The target is a nucleotidyltransferase family protein from Actinomycetes, or possibly one domain of it.

Target sequence: MIDLMRRAGDDVRVFGSVARGADADGSDIDLLFTPRRPIDLMDLADLDIRLTELVGYPVEAVPDTDLRDAIRERVLAEAVPL

Starting nanobody, numbered sequentially along the chain: QVQLQESGGGLVQAGGSLRLSCAASGNISSIQAYGWYRQAPGKERELVASISNDGRTKYADSVKGRFTISRDNAKNTVYLQMNSLKPEDTAVYYCAAVSRNPLYQPPSPRGLKVYWGQGTQVTVSS

Co-folded model of the target and the binder:
């Protein structure tokens, strides 16, 4: 997981229910990262597909540049390094 | 809901050409990008070409200069023109579409959804 994420970007963190210790069945693993270069939606979807296959559980990788203003402060506050 | 239907696969001699089609139906206004994947026996699935709503295209190094992805918005159809085919191109080819899911509940910051076609077999004989 870390090697694949580090090819895509830097500063890989986990956030959401896993970071809060509140994960339930059916929750995705939410990862935050800083992209090294622009990433389009198909490349981002392909990253999720590859991570999910590697981990065996659903993964959603989110560029920090894609965080909506409404949730940015909360996500950055709860995110923890891998 | 989005449905994708591939067509145009088949058997072709090395050096030949095929054109794959992917017809999209349903809630297609939500689609922001299309891609073609392929999977050969015993290998991982590979993204070989993509096209975004603004018309930008990308290709895997293994197919650059031989494959061309294009879109006909009037027909809601995405194409993969495959030229100079090699036996190594033999695989099941899948059409994929990516949308931002408007029904996805917070706190997911992006809400991406991937739709898949059923696949079409391409076989390149030497």
């Amino acid at each position: 997981m870390i090697d694949l994420m580090r090819r895509a970007g830097d500063d890989v963190r986990v956030f959401g229910s896993v970071a809060r210790g509140a994960d339930a069945d059916g929750s995705d693993i939410d990862l935050l990262f800083t992209p090294r270069r622009p990433i389009d939606l198909m490349d981002l979807a392909d990253l999720d597909i590859r991570l999910t296959e590697l981990v065996g559980y659903p993964v959603e990788a989110v560029p920090d540049t894609d965080l909506r203003d409404a949730i940015r402060e909360r996500v950055l506050a709860e995110a923890v390094p891998l | 809901q989005v449905q994708l239907q591939e067509s145009g696969g088949g058997l072709v001699q090395a050096g030949g050409s095929l054109r794959l089609s992917c017809a999209a139906s349903g809630n297609i206004s939500s689609i922001q990008a299309y891609g073609w994947y392929r999977q050969a026996p015993g290998k991982e699935r590979e993204l070989v070409a993509s096209i975004s709503n603004d018309g930008r295209t990308k290709y895997a190094d293994s197919v650059k200069g031989r494959f061309t992805i294009s879109r006909d918005n009037a027909k809601n159809t995405v194409y993969l023109q495959m030229n100079s085919l090699k036996p190594e191109d033999t695989a099941v080819y899948y059409c994929a579409a990516v949308s931002r899911n408007p029904l996805y509940q917070p706190p997911s910051p992006r809400g991406l959804k991937v739709y898949w076609g059923q696949g079409t077999q391409v076989t390149v004989s030497s």

All structures and binding effects here were computed, not measured.

The first mutant combined V98Q, S108E and R110Y in CDR3. V98 had rested against target M42 and A45, and S108 had hydrogen-bonded to target E60. R110 had formed salt bridges with target D48 and E60 while contacting L44, A61 and V62. The result was a large predicted loss, so the starting design remained the parent, the design to beat. No reliable pose emerged, leaving the cause unresolved.

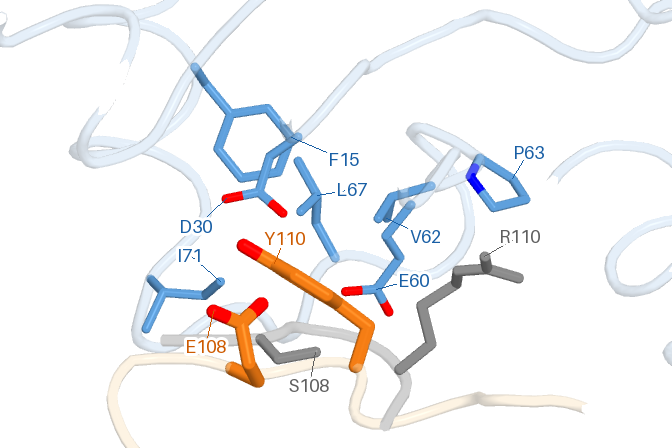
R110Y and S108E near target F15, E60 and V62, with old side chains gray, new ones orange and target residues blue. These views use one predicted model apiece and draw its polar contacts as dashes; a bond that most other predictions lack is treated as absent in the text.

Q105I replaced a CDR3 glutamine that had no stable contact with the target. Predicted binding was essentially unchanged, and the parent stayed. Isoleucine found no partner either, which probably explains the indifference.

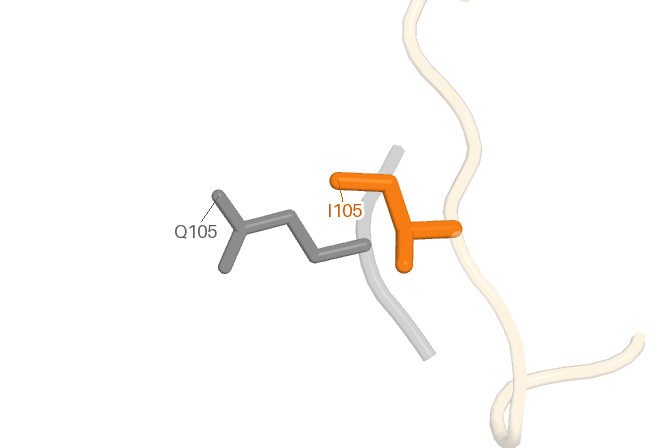
Q105I, with no target residue near enough to draw.

V98W enlarged the CDR3 valine lying against target M42 and A45. The calculation disfavored it, and it was dropped. The complex could not be modelled confidently, but tryptophan may simply be too bulky to sit against this target helix.

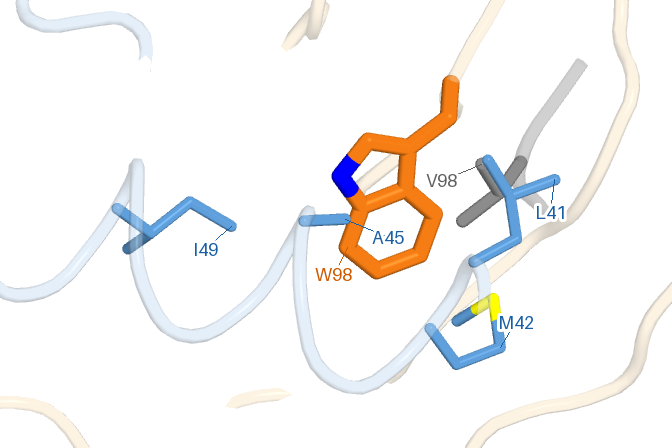
V98W beside target L41, M42, A45 and I49.

In CDR3, R110D reversed the charge facing target D48 and E60, while L112M replaced a leucine touching target L41 and L44. Predicted binding held about level, and neither was kept. D110 disengaged, whereas M112 added target A45 and nanobody V98 reached target L41. Either the extra packing compensated, or the salt bridges mattered less than they appeared to.

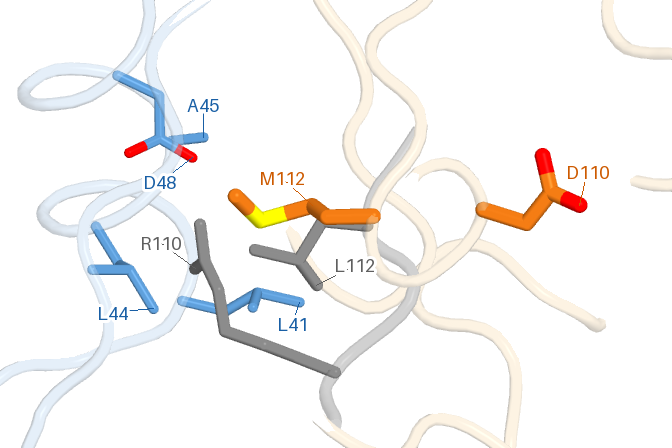
R110D and L112M near target L41, L44, A45 and D48, with the parent overlaid on the new pose.

A33Y in CDR1 and A96W in CDR3 enlarged alanines that grazed target M42, while P109K replaced a CDR3 proline against target F15 and V62. This mutant was expected to reduce affinity and was discarded. Without a dependable pose, crowding near M42 is only a guess.

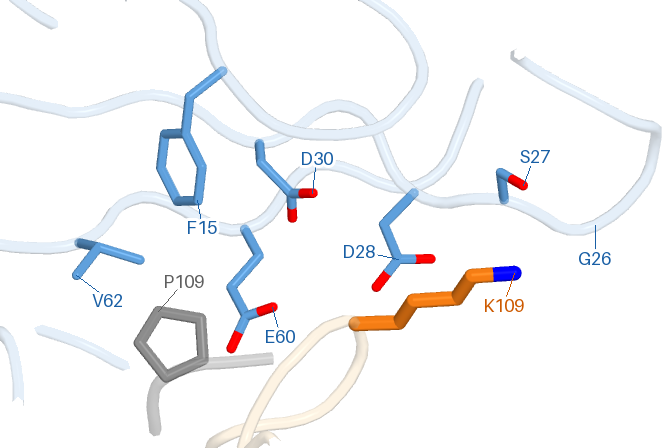
P109K overlaid on the parent's pose, near target F15, E60 and V62.

Y34I and G35W changed neighboring CDR1 residues, each in slight contact with target M42. Predicted binding was reduced, so the parent stood. Again the placement was uncertain, though tryptophan may not fit where glycine sat.

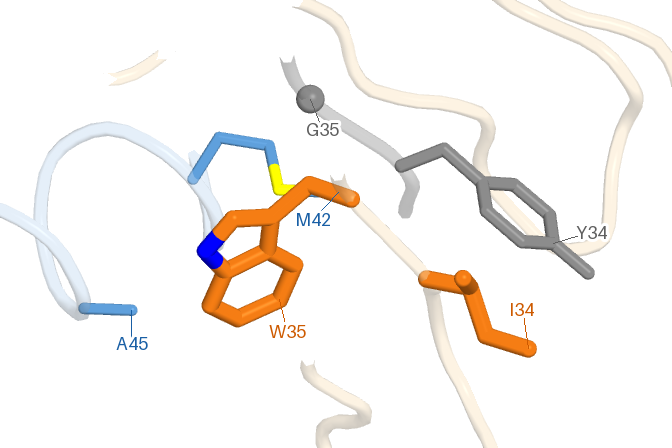
G35W and Y34I beside target M42 and A45.

S50D put a charge on a CDR2 position resting against target M42. It came with two CDR3 mutations: A96Y, at the fringe of M42, and Y104K, at a position with no lasting contact. The calculation strongly disfavored the set, which was abandoned. No trustworthy structure showed which mutation was responsible.

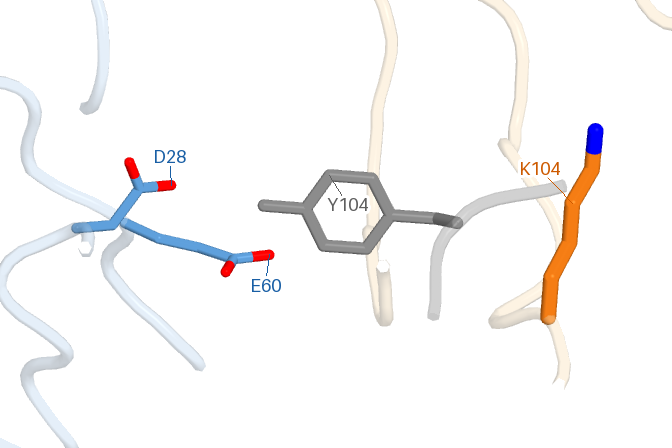
Y104K overlaid on the parent's pose, near target D28 and E60.

G111Y added an aromatic side chain where a CDR3 glycine had only brushed target E60. Predicted binding improved, and this mutant became the parent. Y111 lay against target L44, E60, V62 and D66, hydrogen-bonding to D66 and, through its backbone, to E60. The pose shifted, bringing nanobody V98 and R100 onto target L41 while some other contacts lapsed. Tyrosine plausibly suits this patch because its ring covers nonpolar surface and its hydroxyl can reach an acid.

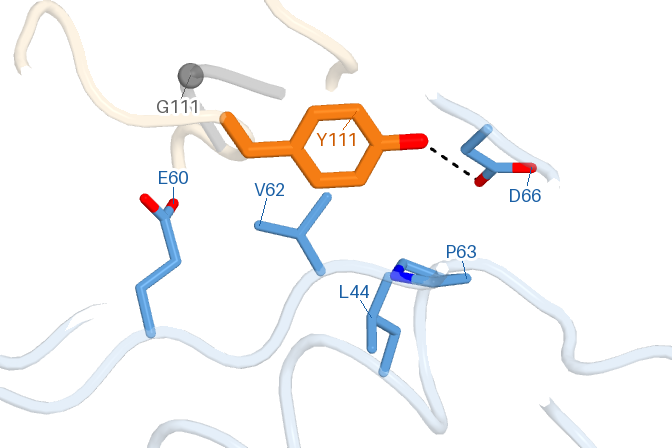
G111Y among target L44, E60, V62 and D66.

Y34S shrank the CDR1 tyrosine skimming target M42, and L112Y enlarged the CDR3 leucine now against target L44 and A45. The pair gave a predicted loss and was rejected. Y112 added target L41 and a hydrogen bond to D48, but nanobody R100 left target L41, Y104 left target I71, and R110 lost its salt bridge to target E60. The local gains may have come at the neighbors' expense.

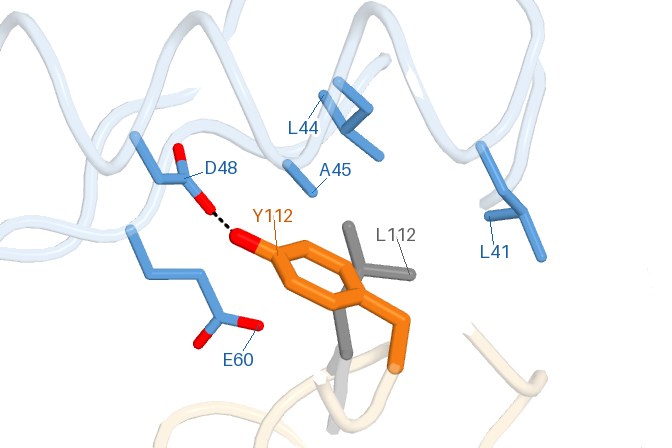
L112Y among target L41, L44, A45 and D48.

Q32D in CDR1 and S50H in CDR2 changed residues touching target L41 and M42, respectively. The calculation favored the pair, and both were carried forward. D32 stayed on L41, while H50 spanned target D40, M42 and D43 and hydrogen-bonded to D43. Histidine's longer reach toward these acids is the likelier explanation, although it was not tested alone.

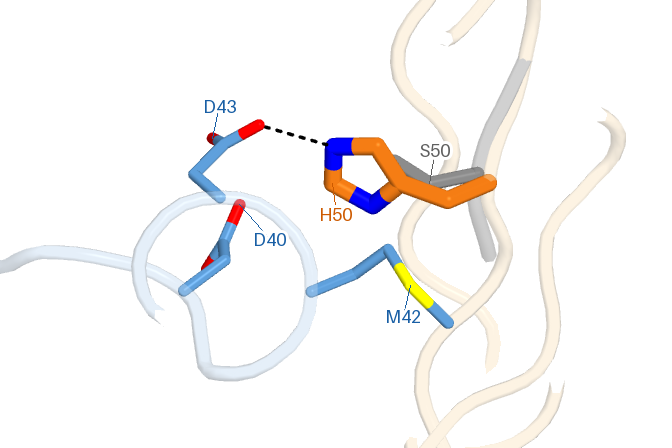
S50H beside target D40, M42 and D43.

Q105I returned in this parent, where the CDR3 glutamine lightly touched target I71 and R74. It was neutral in the prediction and was not adopted. I105 settled against I71, and nanobody R110 gained a hydrogen bond to the backbone of target V59, apparently with little net benefit.

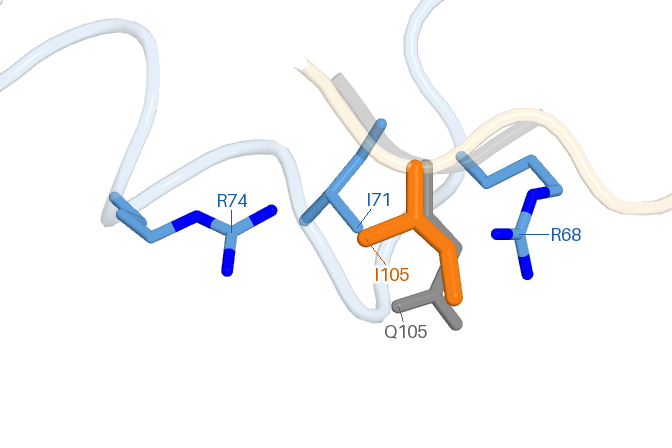
Q105I near target R68, I71 and R74.

L103F, P109G and K113S altered CDR3 residues that had no persistent target contact. Together they were expected to enhance affinity, making this the new parent. F103 only grazed target R68, and the other two stayed clear, but the backbone of nanobody P106 gained a hydrogen bond to target R74. Direct contacts explain little here; the loop may have settled differently.

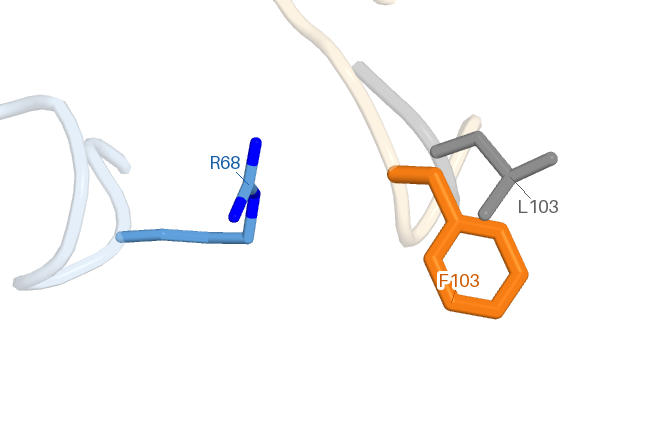
L103F near target R68.

R56M removed a CDR2 arginine paired with target D40. In CDR3, R100H changed a residue on target L41, and P106V replaced the proline contacting target F15, I71 and R74. Predicted binding fell, and the parent was retained. M56 touched D40 without a salt bridge, H100 kept L41, and V106 lay on target F15 and V75. Nanobody H50 also switched its hydrogen bond from target D43 to D40. Lost charge pairing and a looser loop could both have contributed.

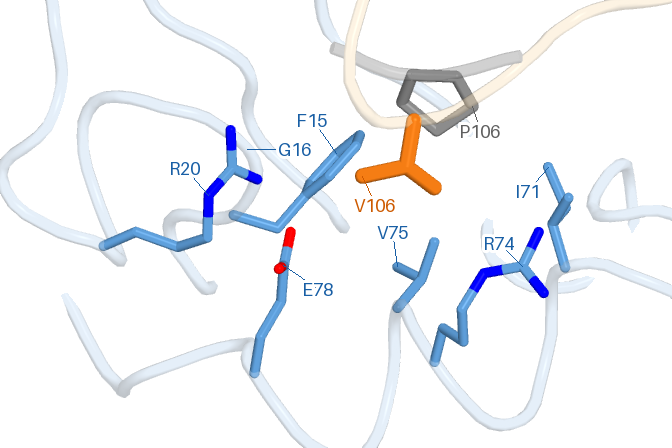
P106V among target F15, I71, R74 and V75.

D32W in CDR1 and V98Y in CDR3 put large rings at positions touching target L41 and, for V98, M42. The predicted loss was large, and neither was kept. W32 covered L41 and M42, while Y98 contacted target A45 instead. Framework residues Y37 and L47 lost their packing against target D46, suggesting that the added bulk pried the nanobody away from the helix.

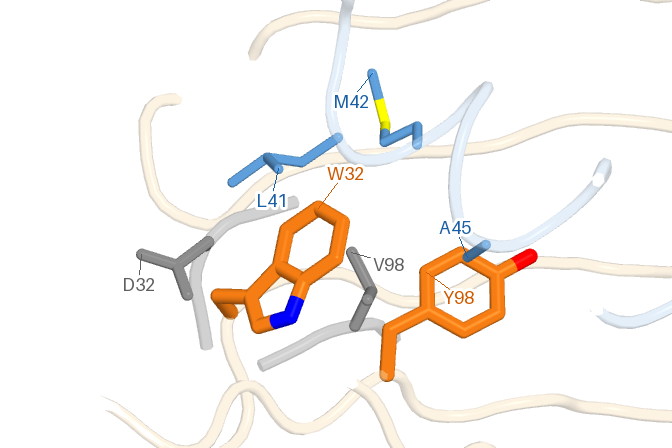
V98Y and D32W beside target L41, M42 and A45.

H50S removed the CDR2 histidine bonded to target D43. In CDR3, F103Y changed the ring near target R68, and Y111F altered the tyrosine bonded to target D66. The calculation disfavored this mutant, so it was set aside. S50 touched only target M42, Y103 remained marginal, and F111 kept its packing but lost the D66 hydrogen bond. The missing bonds to target acids are the probable cause.

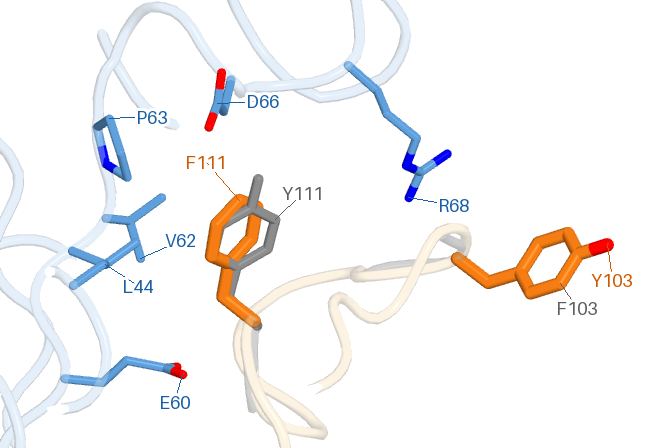
Y111F and F103Y near target L44, V62, D66 and R68.

Y34W changed the CDR1 residue at the edge of target M42. Alongside it, R56D in CDR2 replaced the partner of target D40, and R110Y in CDR3 replaced the partner of target D28 and E60. Predicted binding was reduced, leaving the parent in place. W34 remained peripheral, D56 disengaged, Y110 touched its acids without salt bridges, and nanobody H50 lost target D43. Removing positive charge probably suited this acidic surface poorly.

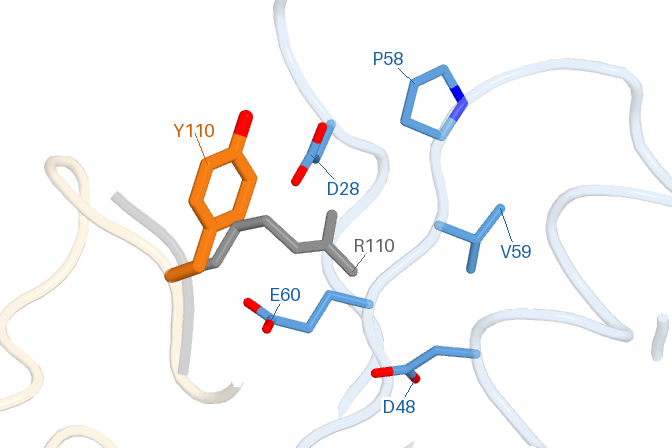
R110Y near target D28, D48 and E60.

G35S changed the CDR1 glycine skirting target M42. In CDR3, P106Y replaced the proline at target F15, I71 and R74, and R110V removed the arginine bridging target D28 and E60. A large predicted loss ruled the set out. In a shifted pose, S35 met M42, Y106 moved to target E60 and R68, and V110 scarcely reached E60. The loop seems to have rearranged, though no single mutation can be blamed.

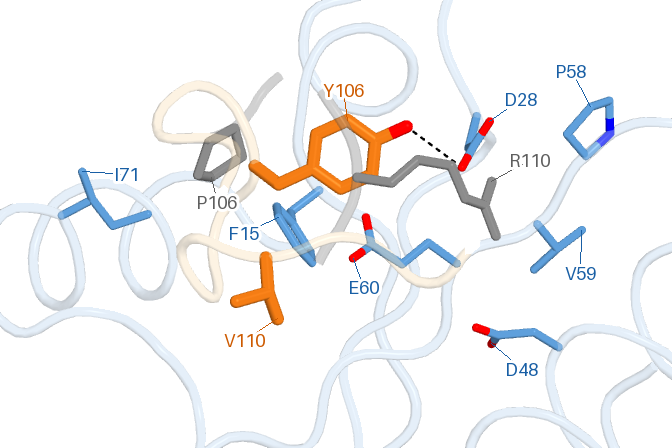
P106Y and R110V near target F15, D28, E60 and I71.

Y34S, R56H and Y111W changed one residue in each CDR: the light contact with target M42, the salt bridge to target D40 and the tyrosine bonded to target D66. The mutant was expected to reduce affinity and went no further. S34 stayed marginal, H56 lost contact, and W111 packed without the D66 hydrogen bond. Nanobody H50 also lost target D43, so weakened polar pairing is again a reasonable reading.

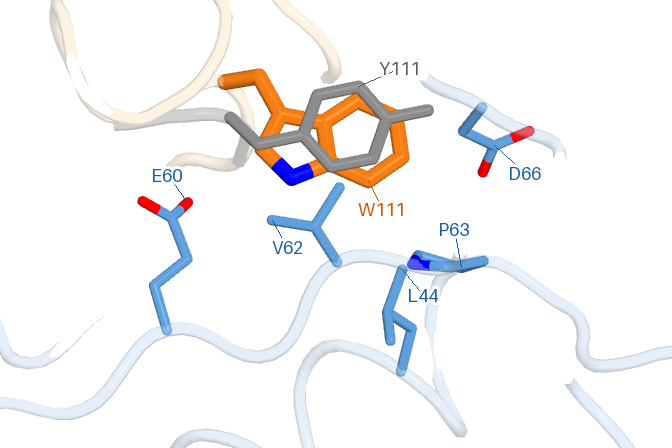
Y111W among target L44, E60, P63 and D66.

Q105I, P107G and S108L came together in CDR3. Q105 had hydrogen-bonded to target R68, P107 had brushed target G16 and R20, and S108 had no steady partner. The result was a predicted gain, and all three were kept. I105 only skimmed target R68 and R74, the other two made no stable contact, and nanobody P106 lost its bond to R74. These contacts do not explain the improvement.

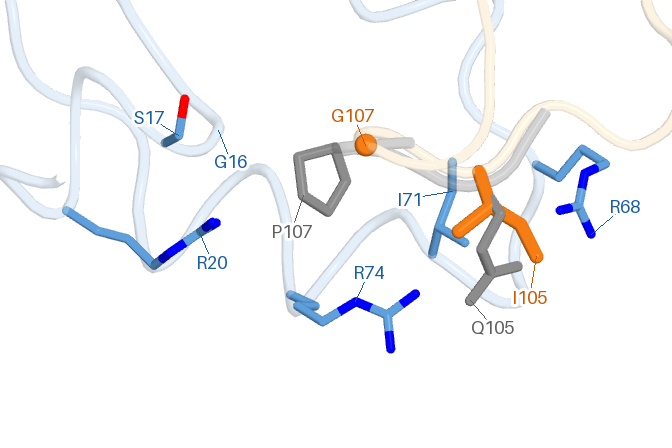
Q105I and P107G near target G16, R20, R68 and R74.

That mutant was the best overall, with a confidently modelled interface and a large predicted gain over the start. It carried Q32D, S50H, L103F, Q105I, P107G, S108L, P109G, G111Y and K113S.

Final sequence: QVQLQESGGGLVQAGGSLRLSCAASGNISSIDAYGWYRQAPGKERELVAHISNDGRTKYADSVKGRFTISRDNAKNTVYLQMNSLKPEDTAVYYCAAVSRNPFYIPGLGRYLSVYWGQGTQVTVSS

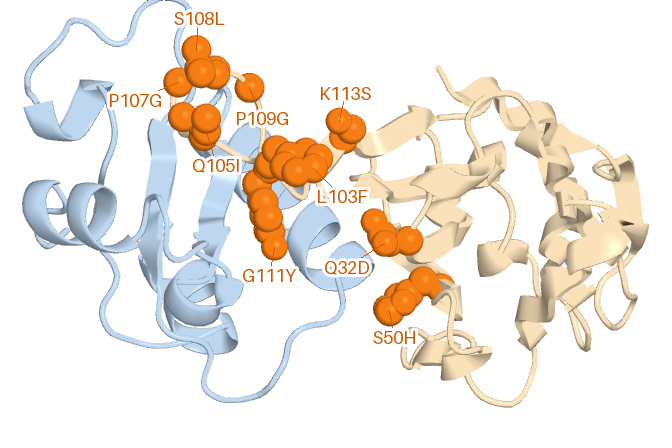
The final complex, with the target pale blue, the nanobody pale orange and side chains that differ from the start as orange spheres.

The predictions favor a binder that covers this target's nonpolar patches while pairing with the acids around them. The clearest case is tyrosine at nanobody position 111, lying on target L44 and V62 and hydrogen-bonding to D66; it was the only mutation favored on its own. Along the target helix from L41 to I49, the models rely on compact nonpolar side chains at nanobody A33, V98 and L112, supported by framework Y37, L47 and W116. Nanobody Y104 and P106 extend the coverage to target F15 and I71.

For the acids, the predictions favor hydrogen-bond donors and positive charges: nanobody H50, R56 and K58 facing target D40 and D43, and R110 facing target D28, D48 and E60. This evidence comes from contacts and combined mutations, and one early mutant lost R110 without a net predicted cost.

The calculations argue against large rings at nanobody position 98, and less directly against added bulk near target L41 and M42, replacing P106, or giving up the hydrogen bonds to target D43 and D66. CDR3 positions with little direct contact were more accommodating, and changing them in groups brought predicted gains that the contacts alone would not have suggested.